Side-chain changes in an antibody Fv modelled against a bacterial DUF1801 domain-containing protein

The binder covered a mostly helical surface of a bacterial DUF1801 domain-containing protein, where a patch of leucine, valine and alanine side chains lay among acidic and basic residues. Every structure and binding outcome described here was predicted by computation, and none was measured.

Target sequence: MSDIKEKFSSVDDYIRSFPEDVQEILEQLRQIIKATVPEAEEVISYNMPTYKLNGQLVYFAGWKKHIALYAAGSAAKLYADELVPYLQDKGTLQFPLNQPMPFDLIRRIVLYRAQENLDTQSSKTV

Starting Fv: VH: QVQLQQSGAELVRPGTSVKISCKASGYNFRYLILGWVKQRPGHGLEWIGDIAPGIDDINYNEKFKGKATLTADTSSSTAYMQLSSLTSEDSAVYFCATKEPDYSYWGQGTTLTVSS VL: DIQMTQSSSSFSVSLGDRTTITCKASEDISDNLAWFQQKPGNAPRLLISGASTLQTGVPSRFSGSGSGKDYTLSITSLQTEDVATYYCQQKYSRSLTFGGGTKLEIK

The predicted pose of the binder on its target:
């Protein structure tokens, strides 16, 4: 089996590379991020869907058995007891595909990250 | 920096309802999470609940379910707390505060007096 | 709910003294603890977040320490403006709770 590393140019292309049931989950995650932070820039970075608002906001990846959400390290202090089942080393969150996705929790994490980035900008610009 | 301006003091009769407002400025309201806190004379601080208007997320202290109703109006950047079926035990100062960041910004408080 | 216990409701202290205020959680809250100062007629003021992080504009004579269930606010060289009631709060759970408060008074 050859190791072929596909490079994605868009989030649409990234999502389409997955099985149909995973595509639906990834699209829901994408829409939650866009609805929570409409001002965020959506790009491909590190070959995965990436969102920016005054710096890195969040990015996510699909894996064989889970969805990973990155840049949630400071959110661990905010939702500590809820994050314990998902929290990995260095603040990466992993959400198993064989369990219901905690979209309400993910929505709160994204909101917190947006506030955190905006507070940093306000502090620096004043 | 967030500024929170609350509505003025209220004097009301038992059995009625009151709605306290908290107008936010200095940040995009859709990214705020606003908490409500009760303080009775001689008592400490008691968390009532919080609301994140931008994601329609509301979280209540179980003690205040049925007593307090949290709403928000994004177009006016204002959060509201309605207290129903008022009794003398509802007489307190009520604060709104940003839950994020870390309860760093507080309204000035709204004094509610429930008197027969 | 996670109960937050401040064992002393009040202290009488002398100006210039060092004072400590303790706060005990009913379960491990992993440093998700804040300290607030409140003076009569005012809203609470955040002093310390994350158990030990001093907020901007808070004098360096304030410090926080502790871990797990046991947390401490320290005030070195007490000043007249430090006379207030101090509350701890946990944010580990979405069901937030405050301690009962500790009032500092001048001897």
């Amino acid at each position: 089996m050859s190791d072929i590393k596909e490079k994605f140019s868009s989030v649409d292309d990234y999502i389409r590379s997955f099985p149909e049931d995973v595509q639906e989950i990834l699209e829901q995650l994408r829409q939650i991020i866009k609805a929570t932070v409409p001002e965020a820039e959506e790009v491909i970075s590190y070959n995965m869907p990436t969102y920016k608002l005054n710096g890195q906001l969040v990015y996510f990846a699909g894996w064989k058995k889970h969805i990973a959400l990155y840049a949630a390290g400071s959110a661990a202090k905010l939702y500590a007891d809820e994050l314990v089942p998902y929290l990995q080393d260095k603040g990466t969150l992993q959400f198993p595909l064989n369990q219901p996705m905690p979209f309400d929790l993910i929505r709160r994490i994204v909101l917190y990250r947006a506030q955190e980035n905006l507070d940093t900008q306000s502090s620096k610009t004043v | 920096q967030v500024q929170l301006q609350q509505s003025g003091a209220e004097l009301v009769r038992p059995g009625t309802s009151v709605k306290i407002s908290c107008k936010a400025s200095g940040y995009n309201f859709r990214y705020l999470i606003l908490g409500w806190v009760k303080q009775r004379p001689g008592h400490g601080l008691e968390w009532i609940g919080d609301i994140a208007p931008g994601i329609d997320d509301i979280n209540y202290n179980e003690k205040f379910k049925g007593k307090a109703t949290l709403t928000a109006d994004t177009s006016s950047s204002t959060a509201y707390m309605q207290l129903s079926s008022l009794t003398s035990e509802d007489s307190a100062v009520y604060f709104c505060a940003t839950k994020e960041p870390d309860y760093s910004y507080w309204g000035q408080g709204t004094t509610l007096t429930v008197s027969s | 709910d996670i109960q937050m216990t401040q064992s002393s409701s009040s202290f009488s202290v002398s100006l210039g003294d060092r004072t400590t205020i303790t706060c005990k959680a009913s379960e491990d809250i992993s440093d998700n603890l804040a300290w607030f100062q409140q003076k009569p007629g005012n809203a609470p003021r955040l002093l310390i977040s994350g158990a030990s992080t001093l907020q901007t504009g808070v004098p360096s004579r304030f410090s926080g320490s502790g871990s797990g269930k046991d947390y401490t606010l320290s005030i070195t060289s007490l000043q007249t403006e430090d006379v207030a009631t101090y509350y701890c709060q946990q944010k580990y759970s979405r069901s937030l709770t405050f301690g009962g408060g500790t009032k500092l008074e001048i001897k």

Binder residues carry the prefix H: (heavy chain) or L: (light chain), and target residues have no prefix. Numbering is sequential along each chain and follows no antibody scheme.

In the starting model, H:Tyr31 lay against Val37, Glu39, Leu111, Ala114 and Leu118 and hydrogen-bonded to Glu39. H:Ile33 and H:Ile55 also met Leu111, and H:Asp57 formed a salt bridge with Arg108. H:Tyr27 and H:Asn28 hydrogen-bonded to Asp119 and Glu39, respectively, while CDR-H3 touched Leu78, Tyr112 and Gln115. On the light chain, L:Tyr92 rested on Ala80 and Asp81, and L:Arg94 on Glu82 and Arg108. Each round was built on and compared with the working design, meaning the best design up to that point.

1. The changes H:p.Arg30Ile and L:p.Asn32Glu greatly reduced predicted binding. H:Arg30 in CDR-H1 had only grazed Ala35 and Leu111, and L:Asn32 in CDR-L1 had been in similarly light contact with Lys77, Leu78 and Ala80. The variant could not be placed reliably on the target. Such slight contacts did not explain the loss, and the starting Fv remained the working design.

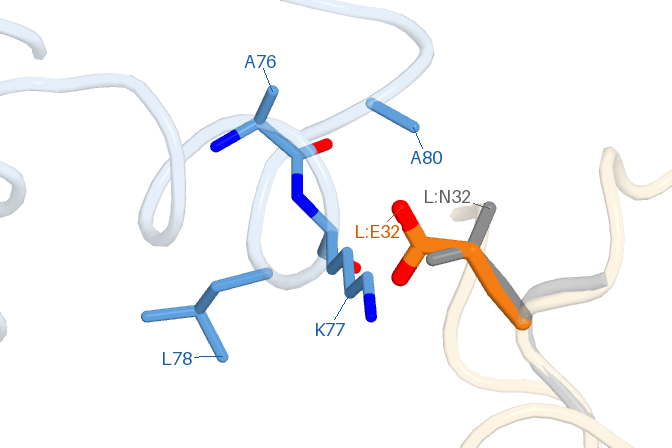
L:p.Asn32Glu overlaid on the earlier pose near Ala76, Lys77, Leu78 and Ala80, with the old side chain in gray, the new one in orange and target residues in blue. Dashes in these pictures mark polar contacts in a single prediction; a bond that most other predictions lack is treated as absent in the text.

2. With H:p.Tyr31Ile alone, the Fv scored far below the working design. The CDR-H1 tyrosine had spanned the hydrophobic patch around Leu111 while hydrogen-bonding to Glu39. Isoleucine is hydrophobic but shorter and has no polar group, so it probably could not fill both roles. No dependable binding mode emerged, and the change was dropped.

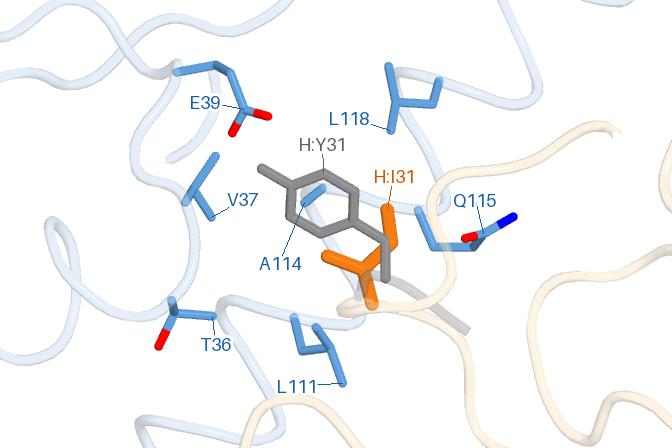
H:p.Tyr31Ile overlaid on the earlier pose among Val37, Glu39, Leu111, Ala114 and Leu118.

3. H:p.Pro101Thr improved predicted binding and was carried forward. The CDR-H3 proline had rested against Gln115, which the threonine only brushed. Elsewhere, H:Tyr27 gained a hydrogen bond to Gln115, and H:Glu100 lost its contact with Leu78. The benefit may have been indirect, since removing proline's backbone constraint can let a loop and its neighbours settle differently.

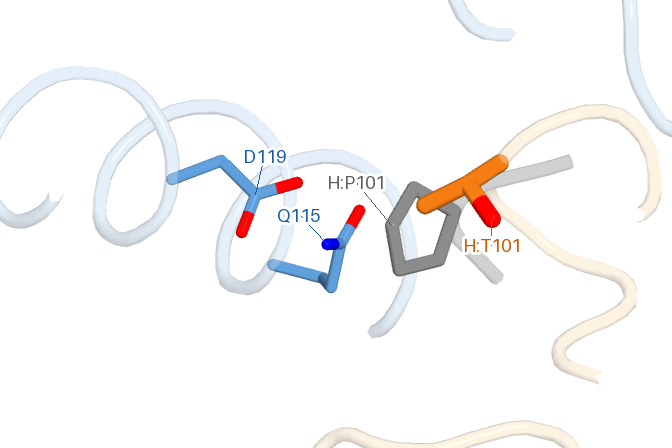
H:p.Pro101Thr beside Gln115 and Asp119.

4. The variant combining H:p.Tyr27Phe and H:p.Tyr31Ile was predicted to bind far worse and was set aside. H:Tyr27 had contacted Gln115 and Leu118, with hydrogen bonding to Gln115 that included its backbone. Phenylalanine keeps the ring but lacks the hydroxyl. The modelled complex was uncertain, and because the change at H:Tyr31 had already been very costly alone, the effect of the phenylalanine could not be judged.

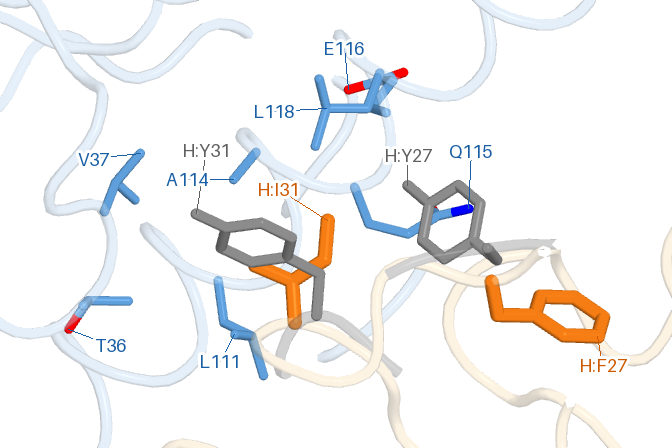
H:p.Tyr27Phe and H:p.Tyr31Ile overlaid on the earlier pose near Val37, Leu111, Gln115 and Leu118.

5. L:p.Lys91Asp underperformed the working design in silico by a wide margin. The CDR-L3 lysine had only skirted Lys77 and Leu78, and the aspartate variant had no trustworthy placement. An acid near Lys77 might have seemed complementary, so the target contacts offered no explanation. The lysine, which may have helped to organize the binder's own loops, was kept.

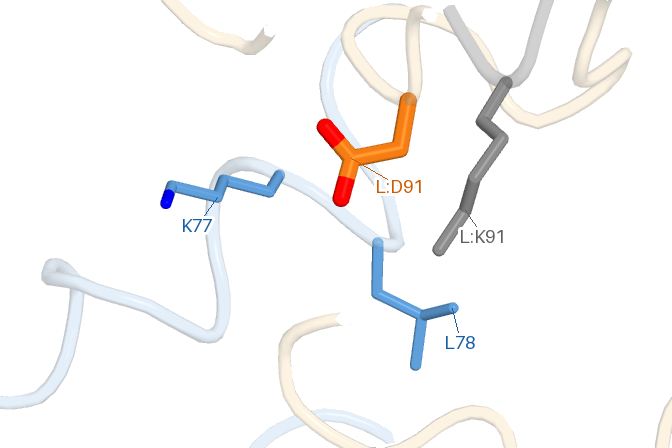
L:p.Lys91Asp beside Lys77 and Leu78.

6. Together, H:p.Ile33Leu, L:p.Tyr92Phe and L:p.Ser93Arg sharply reduced predicted binding and were not retained. H:Ile33 had lain against Leu111, L:Tyr92 had covered Ala80 and Asp81 with a backbone-to-backbone hydrogen bond to the latter, and L:Ser93 had just reached Asp81. The variant's position was unresolved. Altered branching, a missing hydroxyl or added bulk in CDR-L3 could each have contributed.

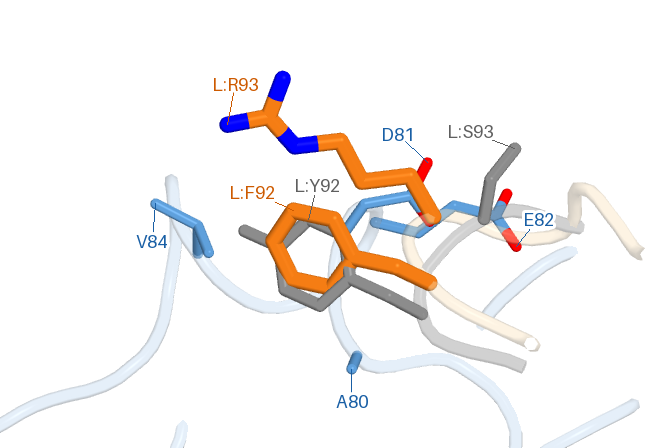
L:p.Tyr92Phe and L:p.Ser93Arg overlaid on the earlier pose near Ala80, Asp81, Glu82 and Val84.

7. The CDR-H2 pair H:p.Ile55His and H:p.Asp57Asn scored far below the working design. H:Ile55 had nestled among Thr36, Arg107, Arg108 and Leu111, next to the salt bridge from H:Asp57 to Arg108. Histidine brought a polar ring in place of an aliphatic group, and asparagine removed the negative charge. Either could account for the lack of a reliable complex, and neither was kept.

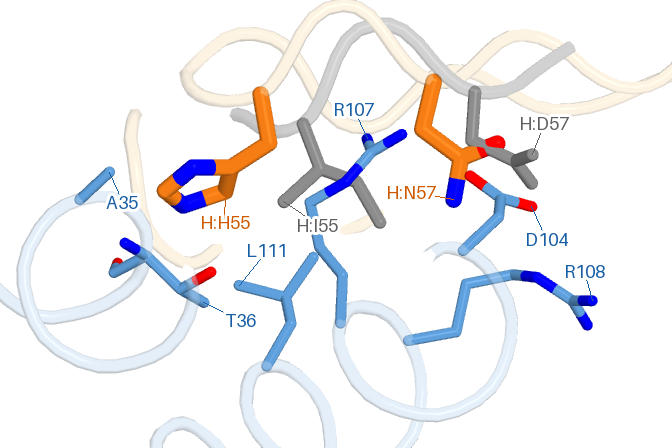
H:p.Ile55His and H:p.Asp57Asn with Thr36, Arg107, Arg108 and Leu111.

8. Predicted binding fell steeply with H:p.Arg30Glu and L:p.Arg94Tyr, so both arginines stayed. In the working design, H:Arg30 leaned on Pro38, and L:Arg94 contacted Glu82 and the like-charged Arg108. The variant gave no credible pose from which to read new contacts. A glutamate near Pro38 might have been repelled by the adjacent Glu39, but the two changes were not separated in this round.

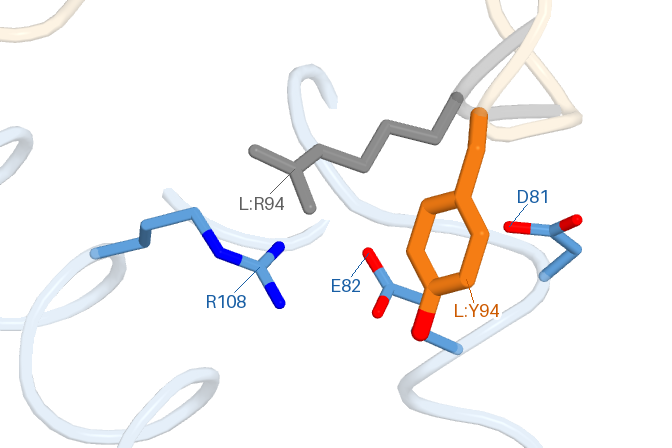
L:p.Arg94Tyr overlaid on the earlier pose near Asp81, Glu82 and Arg108.

9. An Fv carrying only H:p.Ile55Phe was predicted to bind much worse, and the change was discarded. The isoleucine had fitted between Thr36, Leu111, Arg107 and Arg108, whereas the phenylalanine variant found no well-defined position. Hydrophobicity alone appeared insufficient. Together with the histidine in round 7, this suggested a site better shaped for a compact, branched side chain than for a ring.

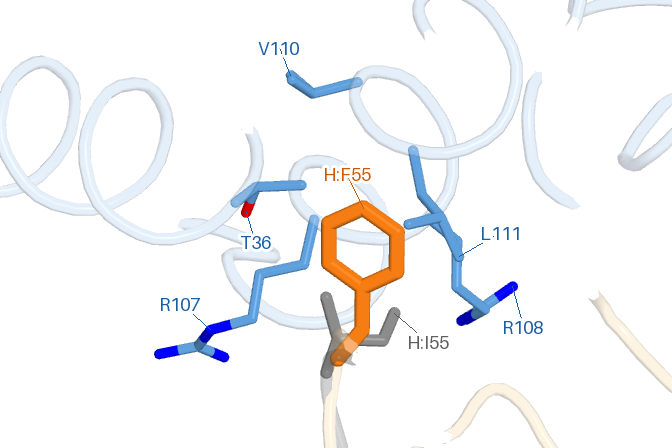
H:p.Ile55Phe overlaid on the earlier pose among Thr36, Arg107, Arg108, Val110 and Leu111.

10. L:p.Tyr92Phe with L:p.Ser93Asp strongly underperformed in silico and was not adopted. L:Phe92 still lay on Ala80 and Asp81, but the backbone hydrogen bond to Asp81 was absent. L:Asp93 pressed against Asp81, bringing two negative charges together where serine had made little contact. Repulsion may have shifted the loop, although a cost from losing the tyrosine hydroxyl could not be excluded.

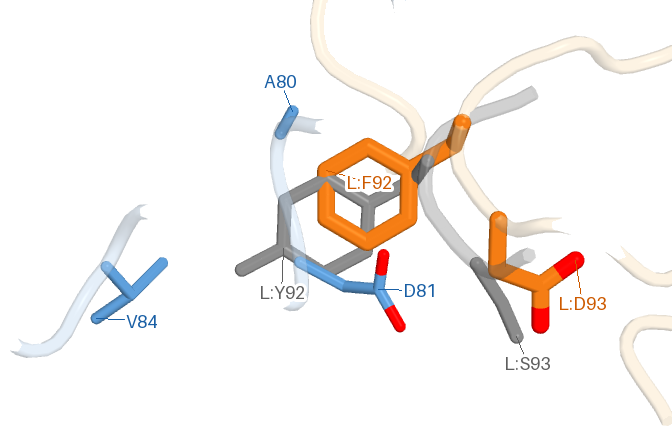
L:p.Tyr92Phe and L:p.Ser93Asp beside Ala80, Asp81 and Val84.

11. On its own, L:p.Ser93Ile scored far below the working design. The serine's marginal contact with Asp81 did not explain why the variant could not be positioned with confidence. Basic, acidic and hydrophobic replacements had now all appeared in much poorer designs, though only isoleucine was tested alone. All were larger than serine, which was retained and may have suited the loop through its small size.

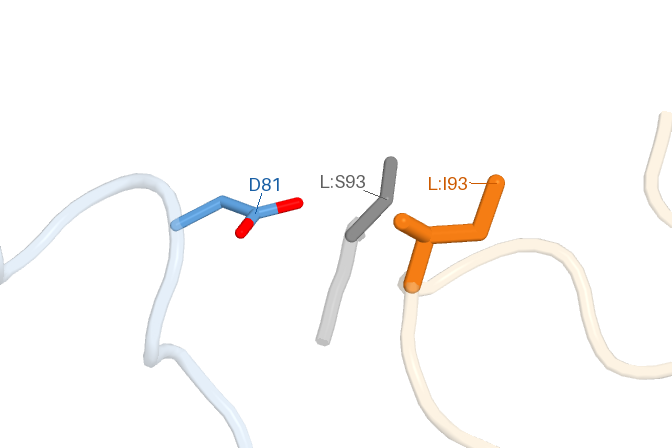
L:p.Ser93Ile beside Asp81.

12. Combining H:p.Tyr31Leu, L:p.Tyr92Trp and L:p.Arg94Asp greatly reduced predicted binding, and none was carried forward. Leucine could not reproduce the side-chain hydrogen bond from H:Tyr31 to Glu39, and tryptophan enlarged the ring that had covered Ala80 and Asp81. Aspartate reversed a charge that had faced both Arg108 and Glu82. The absence of a dependable pose was consistent with round 2, but no single change could be blamed.

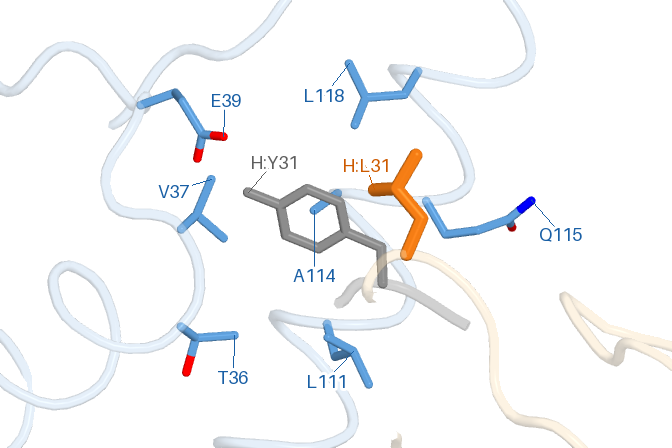
H:p.Tyr31Leu overlaid on the earlier pose among Val37, Glu39, Leu111, Ala114 and Leu118.

13. The variant with H:p.Glu100Ser, H:p.Thr101Asn and L:p.Asn32Gly outperformed the working design in silico and replaced it. H:Glu100 had lain against Gln115, whereas H:Ser100 met Tyr112. The light contact made by H:Thr101 with Gln115 gave way to one between H:Asn101 and Leu78. L:Gly32 made no consistent contact where asparagine had grazed Ala76, Lys77 and Ala80, and H:Tyr27 regained its hydrogen bond to Asp119. Smaller side chains or the loss of an acid may have eased the fit, but the gain belonged to the three changes as a set.

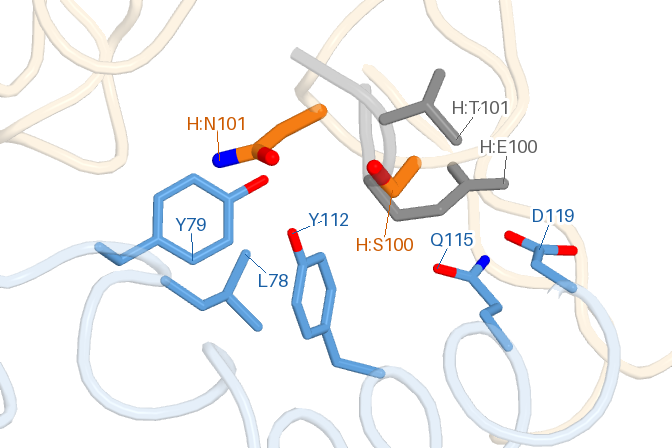
H:p.Glu100Ser and H:p.Thr101Asn with Leu78, Tyr79, Tyr112, Gln115 and Asp119.

14. With H:p.Asn101Thr and H:p.Tyr103Arg, the Fv was predicted to bind better, and both changes entered the working design. The restored H:Thr101 settled against Lys77, whereas asparagine had only brushed Leu78. H:Tyr103 had made no lasting target contact, but H:Arg103 reached Asp119 and formed a salt bridge. L:Arg94 lost a contact with Tyr79. The new charge pair was a plausible source of the gain, although it was not tested apart from the threonine.

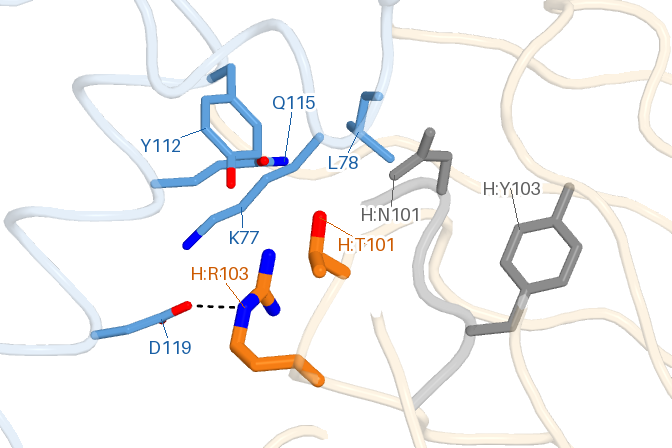
H:p.Asn101Thr and H:p.Tyr103Arg near Lys77, Leu78, Tyr112, Gln115 and Asp119, with the previous binder overlaid on the new pose.

15. L:p.Arg94Tyr, this time alone, scored below the working design and was dropped. The arginine had lain against Arg108 despite their shared charge, and the tyrosine instead met Tyr79 and Glu82. H:Tyr27 gained a hydrogen bond to the Gln115 backbone, H:Thr101 a contact with Leu78, and H:Asp102 a salt bridge with Lys77. These apparently favorable contacts did not explain the decline.

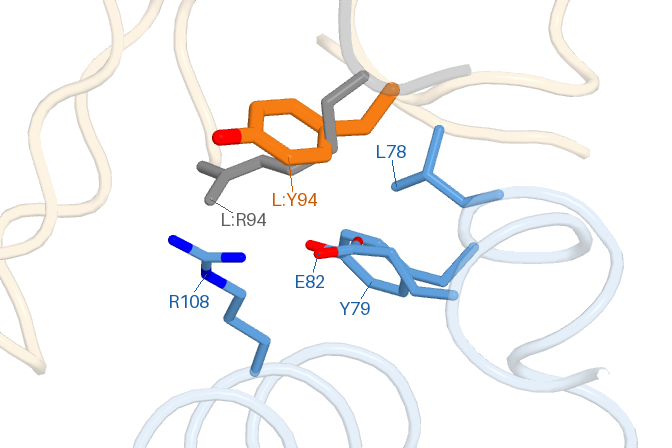
L:p.Arg94Tyr with Leu78, Tyr79, Glu82 and Arg108.

16. After H:p.Ile33Lys, predicted binding was greatly reduced, and the working design stood. The isoleucine had made a nonpolar contact with Leu111, and the lysine variant had no reliable placement. Burying a charge against that leucine, with the positive Arg108 nearby, was probably unfavorable.

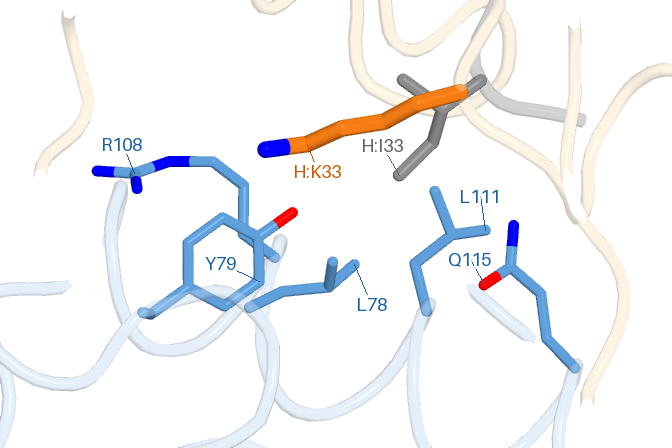
H:p.Ile33Lys overlaid on the earlier pose near Leu78, Tyr79, Arg108, Leu111 and Gln115.

The best design overall came from round 14 and was predicted to bind far better than the starting Fv, with a confidently modelled interface. It differed from the start by H:p.Glu100Ser, H:p.Pro101Thr, H:p.Tyr103Arg and L:p.Asn32Gly.

Final Fv: VH: QVQLQQSGAELVRPGTSVKISCKASGYNFRYLILGWVKQRPGHGLEWIGDIAPGIDDINYNEKFKGKATLTADTSSSTAYMQLSSLTSEDSAVYFCATKSTDRSYWGQGTTLTVSS VL: DIQMTQSSSSFSVSLGDRTTITCKASEDISDGLAWFQQKPGNAPRLLISGASTLQTGVPSRFSGSGSGKDYTLSITSLQTEDVATYYCQQKYSRSLTFGGGTKLEIK

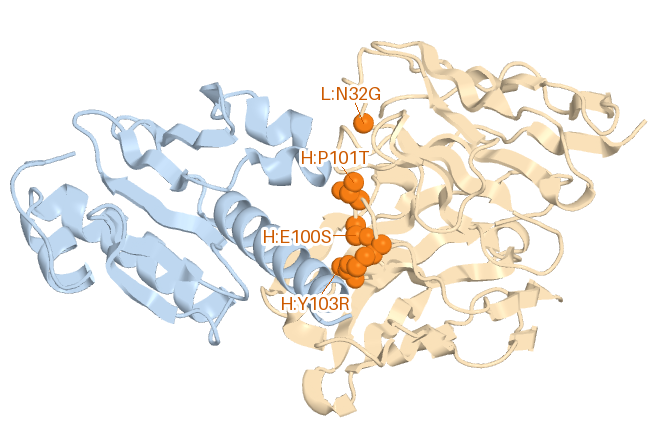
The whole final complex, with the target in pale blue, the binder in pale orange and the side chains that differ from the start as orange spheres.

The predictions favored a binder that covered the patch around Leu111 with closely fitting side chains. These were an aromatic ring able to hydrogen-bond to Glu39 (H:Tyr31) and two branched aliphatic groups (H:Ile33 and H:Ile55), each supported by a single-change comparison. Around this core, the final model paired H:Asp57 with Arg108 and placed hydrogen bonds from H:Tyr27 to Asp119, from H:Arg30 to the Ala35 backbone, and between the backbones of L:Tyr92 and Asp81. Those four binder residues were changed only in combinations, so their individual importance was less certain.

Every predicted gain involved CDR-H3, where the favored arrangement had a small H:Ser100 against Tyr112, H:Thr101 against Lys77 and a basic H:Arg103 opposite Asp119, accompanied by L:Gly32 in CDR-L1. The predictions disfavored an aliphatic replacement for H:Tyr31, a positive charge in place of H:Ile33 and a ring in place of H:Ile55. They also favored keeping L:Lys91, the small L:Ser93 and L:Arg94, even though the first two scarcely met the target and the last sat beside a like charge.